A minibinder against a carboxypeptidase-like regulatory domain-containing protein

The starting design was a helical minibinder of 78 residues, lying with its first two helices against strands and loops of a carboxypeptidase-like regulatory domain-containing protein from Nocardiopsaceae. All structures and binding effects described here were predicted by computation, not measured.

Target sequence: MTAITGTVYDSSGQPVEGVNIQWSSNEDPPVSSHERGSRTIDDGSYRLVLHRGSWDVHGTKDGTGTEVETVVLGADDAVVDLHFP

Starting binder sequence: MSVEDIFWYYYDKYKGMPSARRIFKRIYFKYADEMEEGEEEAREALIEFAEELLEEAKNNGNKEEQKVLEEFLRLLRA

Predicted complex (target, then binder):
Amino acid sequence: MTAITGTVYDSSGQPVEGVNIQWSSNEDPPVSSHERGSRTIDDGSYRLVLHRGSWDVHGTKDGTGTEVETVVLGADDAVVDLHFP
Amino acid sequence: MSVEDIFWYYYDKYKGMPSARRIFKRIYFKYADEMEEGEEEAREALIEFAEELLEEAKNNGNKEEQKVLEEFLRLLRA
Repeated sequence: MTAITGTVYDSSGQPVEGVNIQWSSNEDPPVSSHERGSRTIDDGSYRLVLHRGSWDVHGTKDGTGTEVETVVLGADDAVVDLHFP
Repeated sequence: MSVEDIFWYYYDKYKGMPSARRIFKRIYFKYADEMEEGEEEAREALIEFAEELLEEAKNNGNKEEQKVLEEFLRLLRA
């Protein structure tokens, strides 16, 4: 089990609270995951714990989404920052 | 209420209190670390962790952290 952490930023570069974090396995066969929600807190940060593997991650709020970032989780925690366009 | 429901309810209720901000992040990290556990296991782990934080707050004389942690424990134990 390894963590993804990061900060979500708006188009002005400011941290955004309340962004729902979305993730999916991009492997074949897919790596399984929990369904418990993760969203950004008051400093714009999030924490999401997943099995090792390759994941696509993005954020959504108010009908808009960030870019999708691909991360390969190994033994060490990863930092993935997300940006609204 | 699930662990997820309890944590986000608790967070939304107390996020306007600067004195609680430090313990929210610690509990959030613990909640995230329990994401793959079953519901009962995650609840028990969060209770144990919150009890540790409450003892720290009591030892430090931090009354506002104590109040917030006691409410979180009440939600988890209900």

The binder's Trp8, Tyr11, Lys25 and Tyr28 gathered around the target's strand residue Ile41. Nearby, binder Asp12, Lys15, Arg21, Lys25 and Asp33 formed salt bridges with target Arg39, Glu17, Asp42, Asp43 and Arg47, respectively. The end of the binder's second helix and the loop after it met the target loop bearing His34 and Arg36. Each trial made replacements in the parent, the best binder up to that point.

Trial 1 changed tyrosine 28 to glutamine and glutamate 37 to tyrosine, and the predicted effect was strongly negative. In the parent's second helix, Tyr28 had lain against target Ile41, Tyr46 and Arg47, hydrogen bonding to Ser38 and the backbone of Arg39 and Arg47. The binder's loop residue Glu37 had bonded to target Arg36 through its backbone. The variant could not be placed reliably, leaving the cause open.

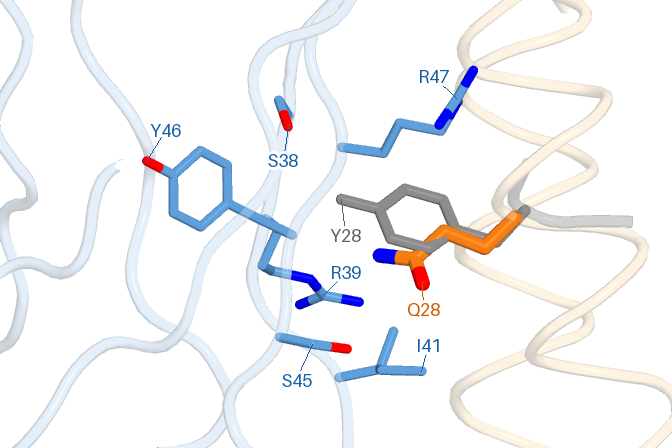
Tyrosine 28 to glutamine near target Ser38, Ile41, Tyr46 and Arg47, with the old side chain gray, the new one orange and target residues blue. Here and below, any dashes link polar atoms that lie close in one sampled model; the text counts only contacts that most of the models share.

In trial 2, glutamate 4 to tyrosine and alanine 42 to histidine had a negative predicted effect. Glu4, in the binder's first helix, had touched target Arg36 and hydrogen bonded to the backbone of Gly37, whereas tyrosine merely rested against Gly37. The new third-helix histidine reached target Arg36, but the salt bridge from binder Lys25 to target Asp43 disappeared. Losing an acid beside an arginine may also have been costly.

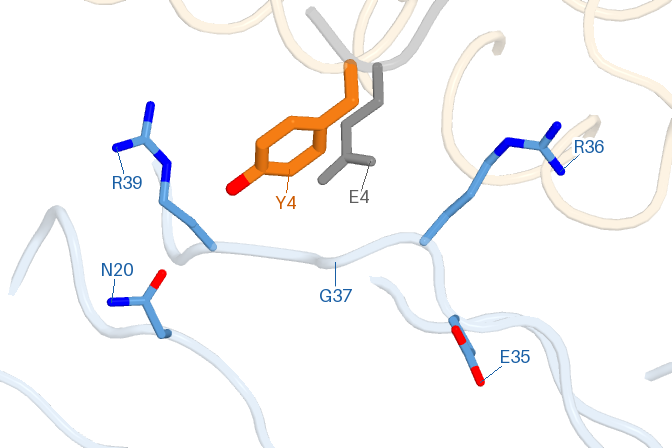
Glutamate 4 to tyrosine near target Arg36 and Gly37.

Trial 3 combined lysine 15 to arginine with tyrosine 28 to threonine, for a negative predicted effect. Arginine preserved the binder loop's salt bridge to target Glu17. Threonine kept only the contact with target Ile41, and binder Tyr11 shifted its hydrogen bond from the backbone of target Asp42 to that of Thr40. Either replacement could have been responsible.

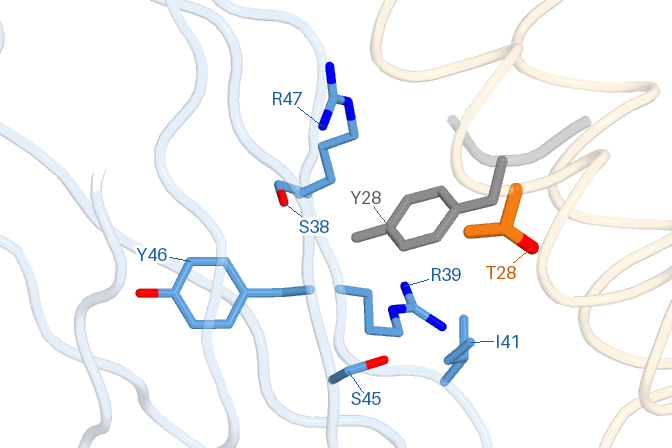
Tyrosine 28 to threonine near target Ile41, Tyr46 and Arg47.

With tyrosine 28 to phenylalanine and aspartate 33 to tyrosine in trial 4, the predicted effect was strongly negative. No dependable complex emerged. Phenylalanine kept the ring without its hydrogen-bonding hydroxyl, while tyrosine removed the second-helix charge that had paired with target Arg47.

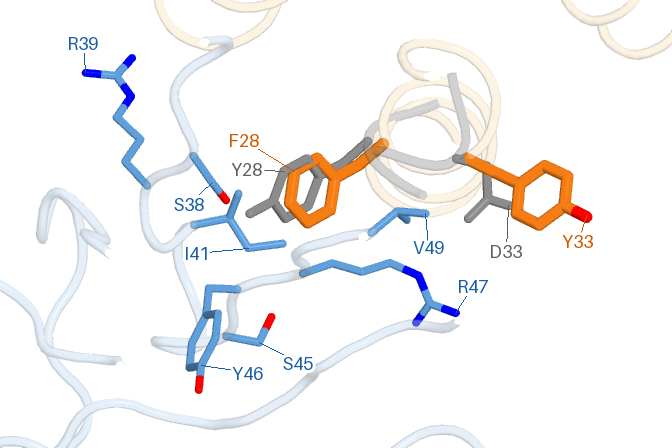
Tyrosine 28 to phenylalanine and aspartate 33 to tyrosine near target Ile41, Tyr46 and Arg47.

Trial 5, glutamate 4 to glutamine with glutamate 36 to serine, had a large negative predicted effect. The binder's position became uncertain. Glutamine neutralized the acid beside target Arg36, and serine shortened a loop side chain that had touched target Met1, His34 and His51.

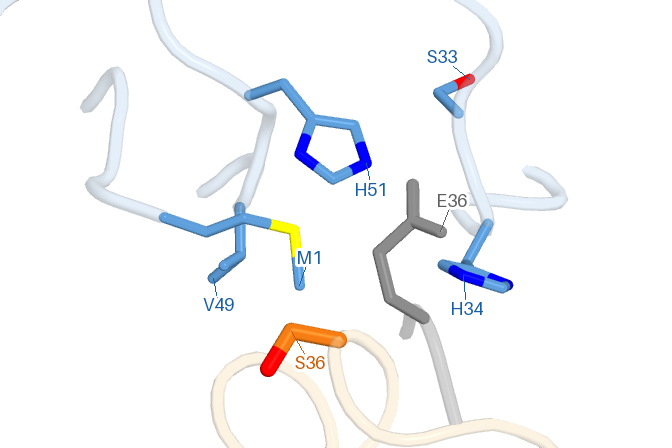
Glutamate 36 to serine near target Met1, His34 and His51.

Trial 6 changed tyrosine 31 to leucine and alanine 32 to threonine, both in the second helix, with a negative predicted effect. Tyr31 had leaned on target Arg36 and bonded to the backbone of Gly37, but leucine made no lasting contact. Threonine still met target Arg47, though its extra bulk may have fitted less well than alanine.

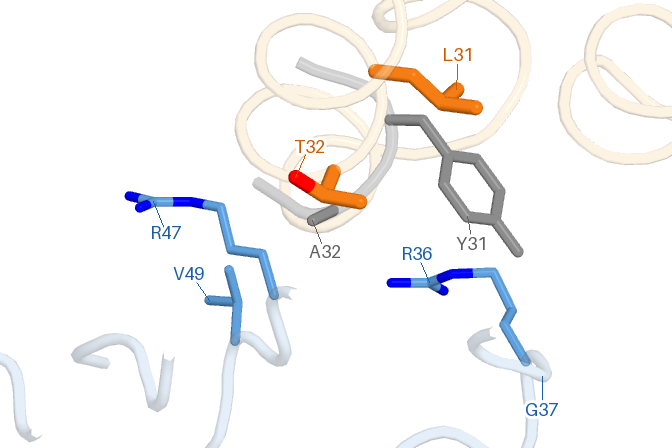
Tyrosine 31 to leucine and alanine 32 to threonine near target Arg36, Gly37 and Arg47.

For glutamate 4 to arginine and phenylalanine 29 to leucine, in trial 7, the predicted effect was negative. The new arginine touched target Arg36, bringing like charges together, and lacked glutamate's hydrogen bond to target Gly37. Leucine, in the second helix, retained phenylalanine's contact with target Arg47. Charge repulsion was a plausible explanation, though it was not tested alone.

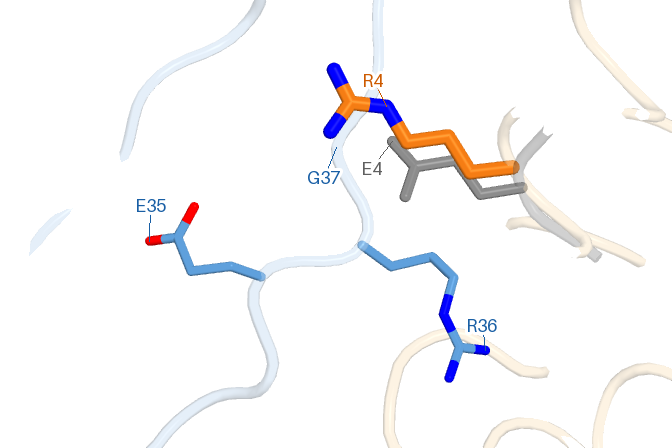
Glutamate 4 to arginine near target Arg36 and Gly37.

Trial 8 changed tyrosine 11 to proline and lysine 15 to asparagine, and its predicted effect was heavily negative. The variant had no trustworthy placement. Binder Tyr11 had covered target Ile41 and hydrogen bonded to Glu17 and the backbone of Asp42. Proline offered neither bond and probably disturbed the first helix, while asparagine lacked lysine's charge for pairing with target Glu17.

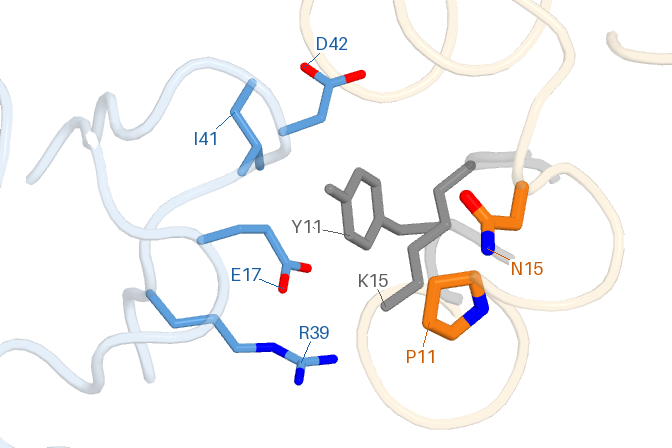
Tyrosine 11 to proline and lysine 15 to asparagine, overlaid on the parent's pose near target Glu17, Ile41 and Asp42.

In trial 9, tyrosine 28 to glutamine and phenylalanine 29 to glutamine had a roughly neutral predicted effect, and the parent was kept. Binder Gln28 touched only target Ile41, Gln29 stayed against target Arg47, and binder Lys25 gained a hydrogen bond to target Ser45. Tyrosine's network thus appeared dispensable here, which cast suspicion on the replacement of Glu37 in trial 1.

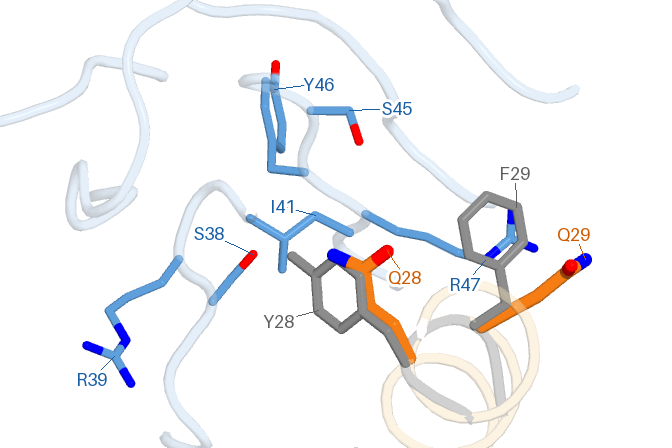
Tyrosine 28 and phenylalanine 29 to glutamine near target Ile41, Ser45 and Arg47.

Trial 10 paired aspartate 33 to threonine with glutamate 37 to glutamine, and the predicted effect was sharply negative. The complex was too uncertain to read. Both replacements removed acids near target arginines, although only binder Asp33 had formed a salt bridge, with target Arg47.

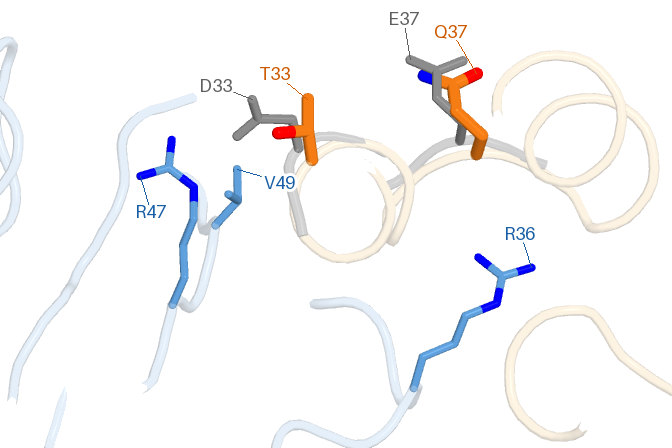
Aspartate 33 to threonine and glutamate 37 to glutamine near target Arg36 and Arg47.

In trial 11, tyrosine 31 to leucine and glutamate 34 to leucine had a positive predicted effect, and this variant became the parent. Leu31 again made no lasting contact. Leu34, at the end of the second helix, only grazed target Arg36, losing the earlier backbone hydrogen bond. However, binder Glu4 now formed a salt bridge with that arginine, and binder Met35 settled against it. Since trial 6 shared Leu31, the difference probably lay in adding Leu34, keeping Ala32, or both.

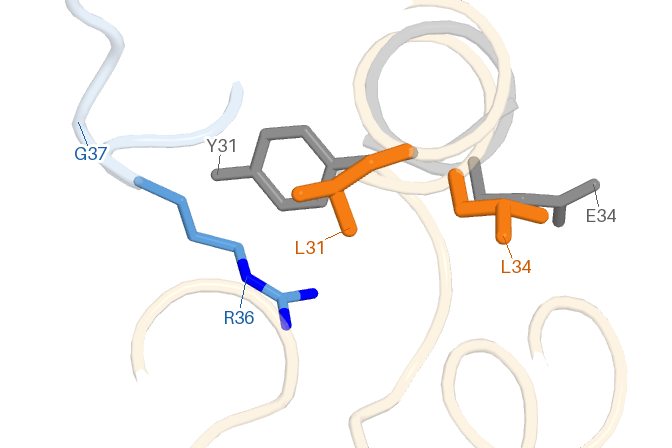
Tyrosine 31 and glutamate 34 to leucine near target Arg36 and Gly37.

Trial 12 changed tyrosine 28 to valine and leucine 73 to isoleucine. The predicted effect was positive, and both were carried forward. Valine gave up tyrosine's hydrogen bonds but stayed against target Ile41, while binder Phe29 gained the contact with target Tyr46 that Tyr28 had held. A compact nonpolar side chain may have suited the isoleucine and made room for that ring. Position 73, in the fourth helix, had no persistent target contact before or after.

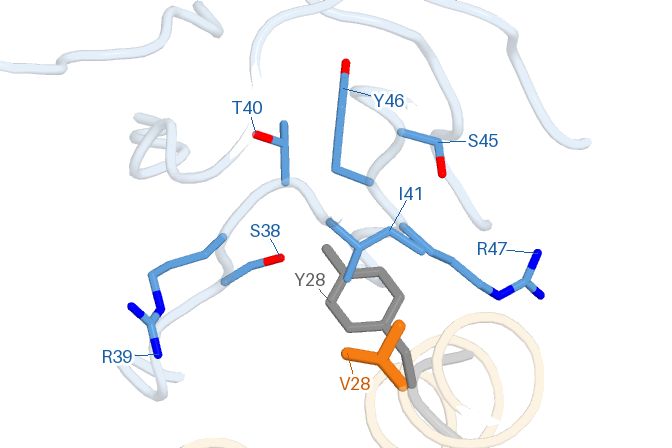
Tyrosine 28 to valine near target Ile41 and Tyr46.

Valine 28 to tyrosine and alanine 50 to leucine, in trial 13, gave a negative predicted effect. Tyrosine recovered its hydrogen bonds, but binder Phe29 lost touch with target Tyr46. This supported valine at position 28, although Leu50, in the third helix and off the interface, might have affected the fold.

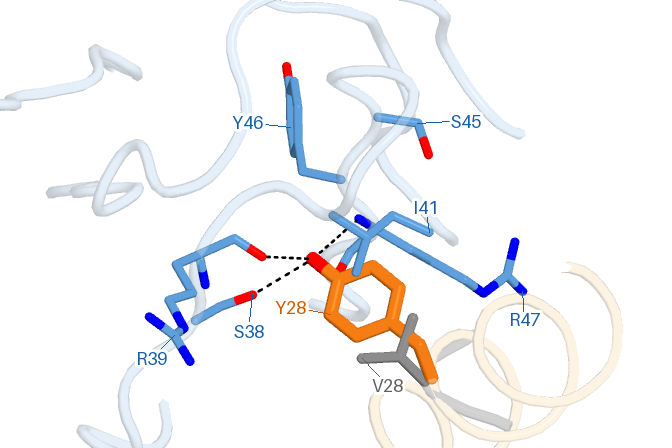
Valine 28 to tyrosine near target Ser38, Ile41 and Tyr46.

Trial 14 changed tyrosine 11 to isoleucine and glutamate 39 to glutamine, with a strongly negative predicted effect. No convincing binding arrangement was found. Isoleucine could not supply tyrosine's hydrogen bonds to target Glu17 and Asp42, and glutamine removed the third-helix charge that had paired with target Arg36.

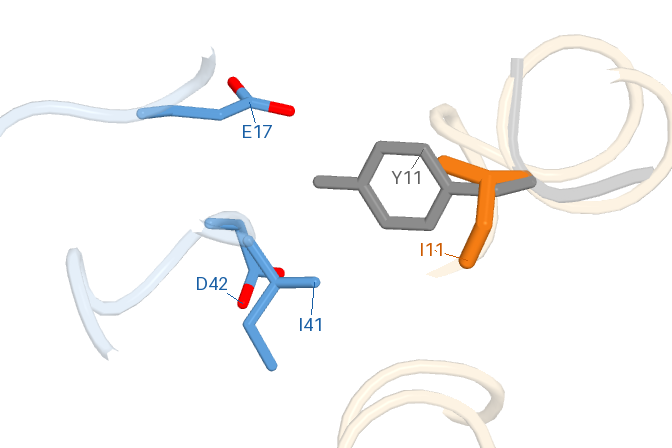
Tyrosine 11 to isoleucine, overlaid on the parent's pose near target Glu17, Ile41 and Asp42.

For isoleucine 23 to methionine and glutamate 36 to proline, in trial 15, the predicted effect was positive, and both entered the parent. Binder Glu36 had by then touched only target Met1, whereas proline also nestled against His34 and Val49. Its rigid, nonpolar ring may have steadied the loop against this patch. Position 23, in the second helix, remained off the interface, but an indirect contribution could not be excluded.

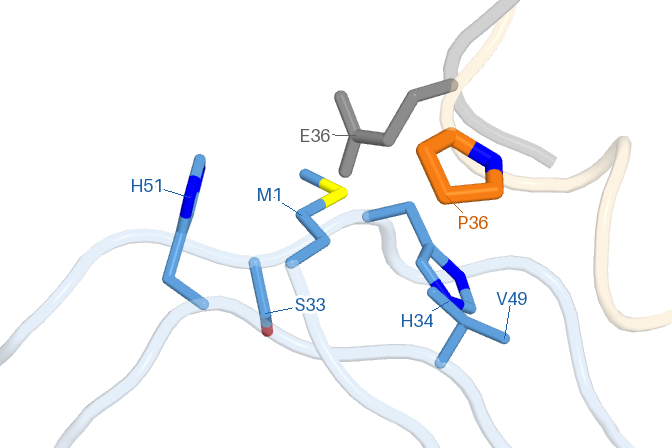
Glutamate 36 to proline near target Met1, His34 and Val49.

Trial 16 combined tyrosine 11 to leucine with alanine 32 to glycine, and the predicted effect was strongly negative. The binder could not be positioned with confidence. Leucine lacked tyrosine's ring and hydroxyl, while glycine removed the methyl group touching target Arg47 and may have loosened the second helix.

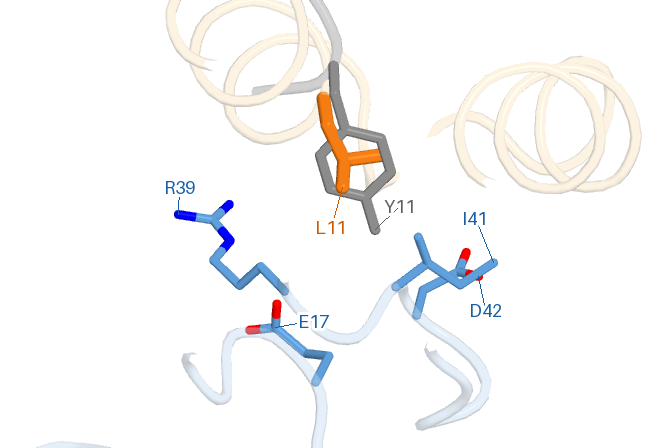
Tyrosine 11 to leucine near target Glu17, Ile41 and Asp42.

The best design was that of trial 15, carrying Met23, Val28, Leu31, Leu34, Pro36 and Ile73. Its predicted binding was far better than that of the start, and its interface was modelled with confidence.

Final binder sequence: MSVEDIFWYYYDKYKGMPSARRMFKRIVFKLADLMPEGEEEAREALIEFAEELLEEAKNNGNKEEQKVLEEFIRLLRA

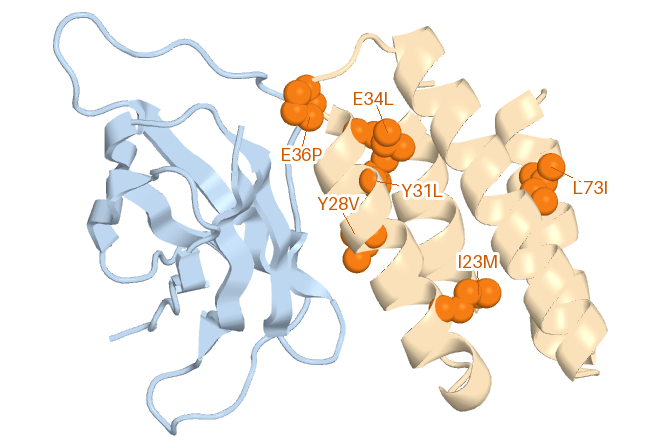
The whole final complex, with the target pale blue, the binder pale orange and side chains that differ from the start as orange spheres.

Overall, the predictions favored a binder that surrounded target Ile41 with Trp8, Tyr11 and a small nonpolar Val28, with Tyr11 also hydrogen bonding to target Glu17 and Asp42. They favored binder Phe29 against target Tyr46 and Arg47, a small Ala32 beside Arg47, and Met35 and Pro36 at the patch around target His34. The favored charges were acids at binder positions 4 and 39 for target Arg36, 12 for Arg39 and 33 for Arg47, with bases at 15, 21 and 25 for target Glu17, Asp42 and Asp43. Binder Trp8, Asp12, Arg21, Lys25 and Met35 were never varied, so their case rested on contacts alone. Because replacements came in pairs, the warnings were tentative, but the predictions argued against replacing binder Tyr11 or Ala32, or removing the acids at 4, 33, 37 and 39.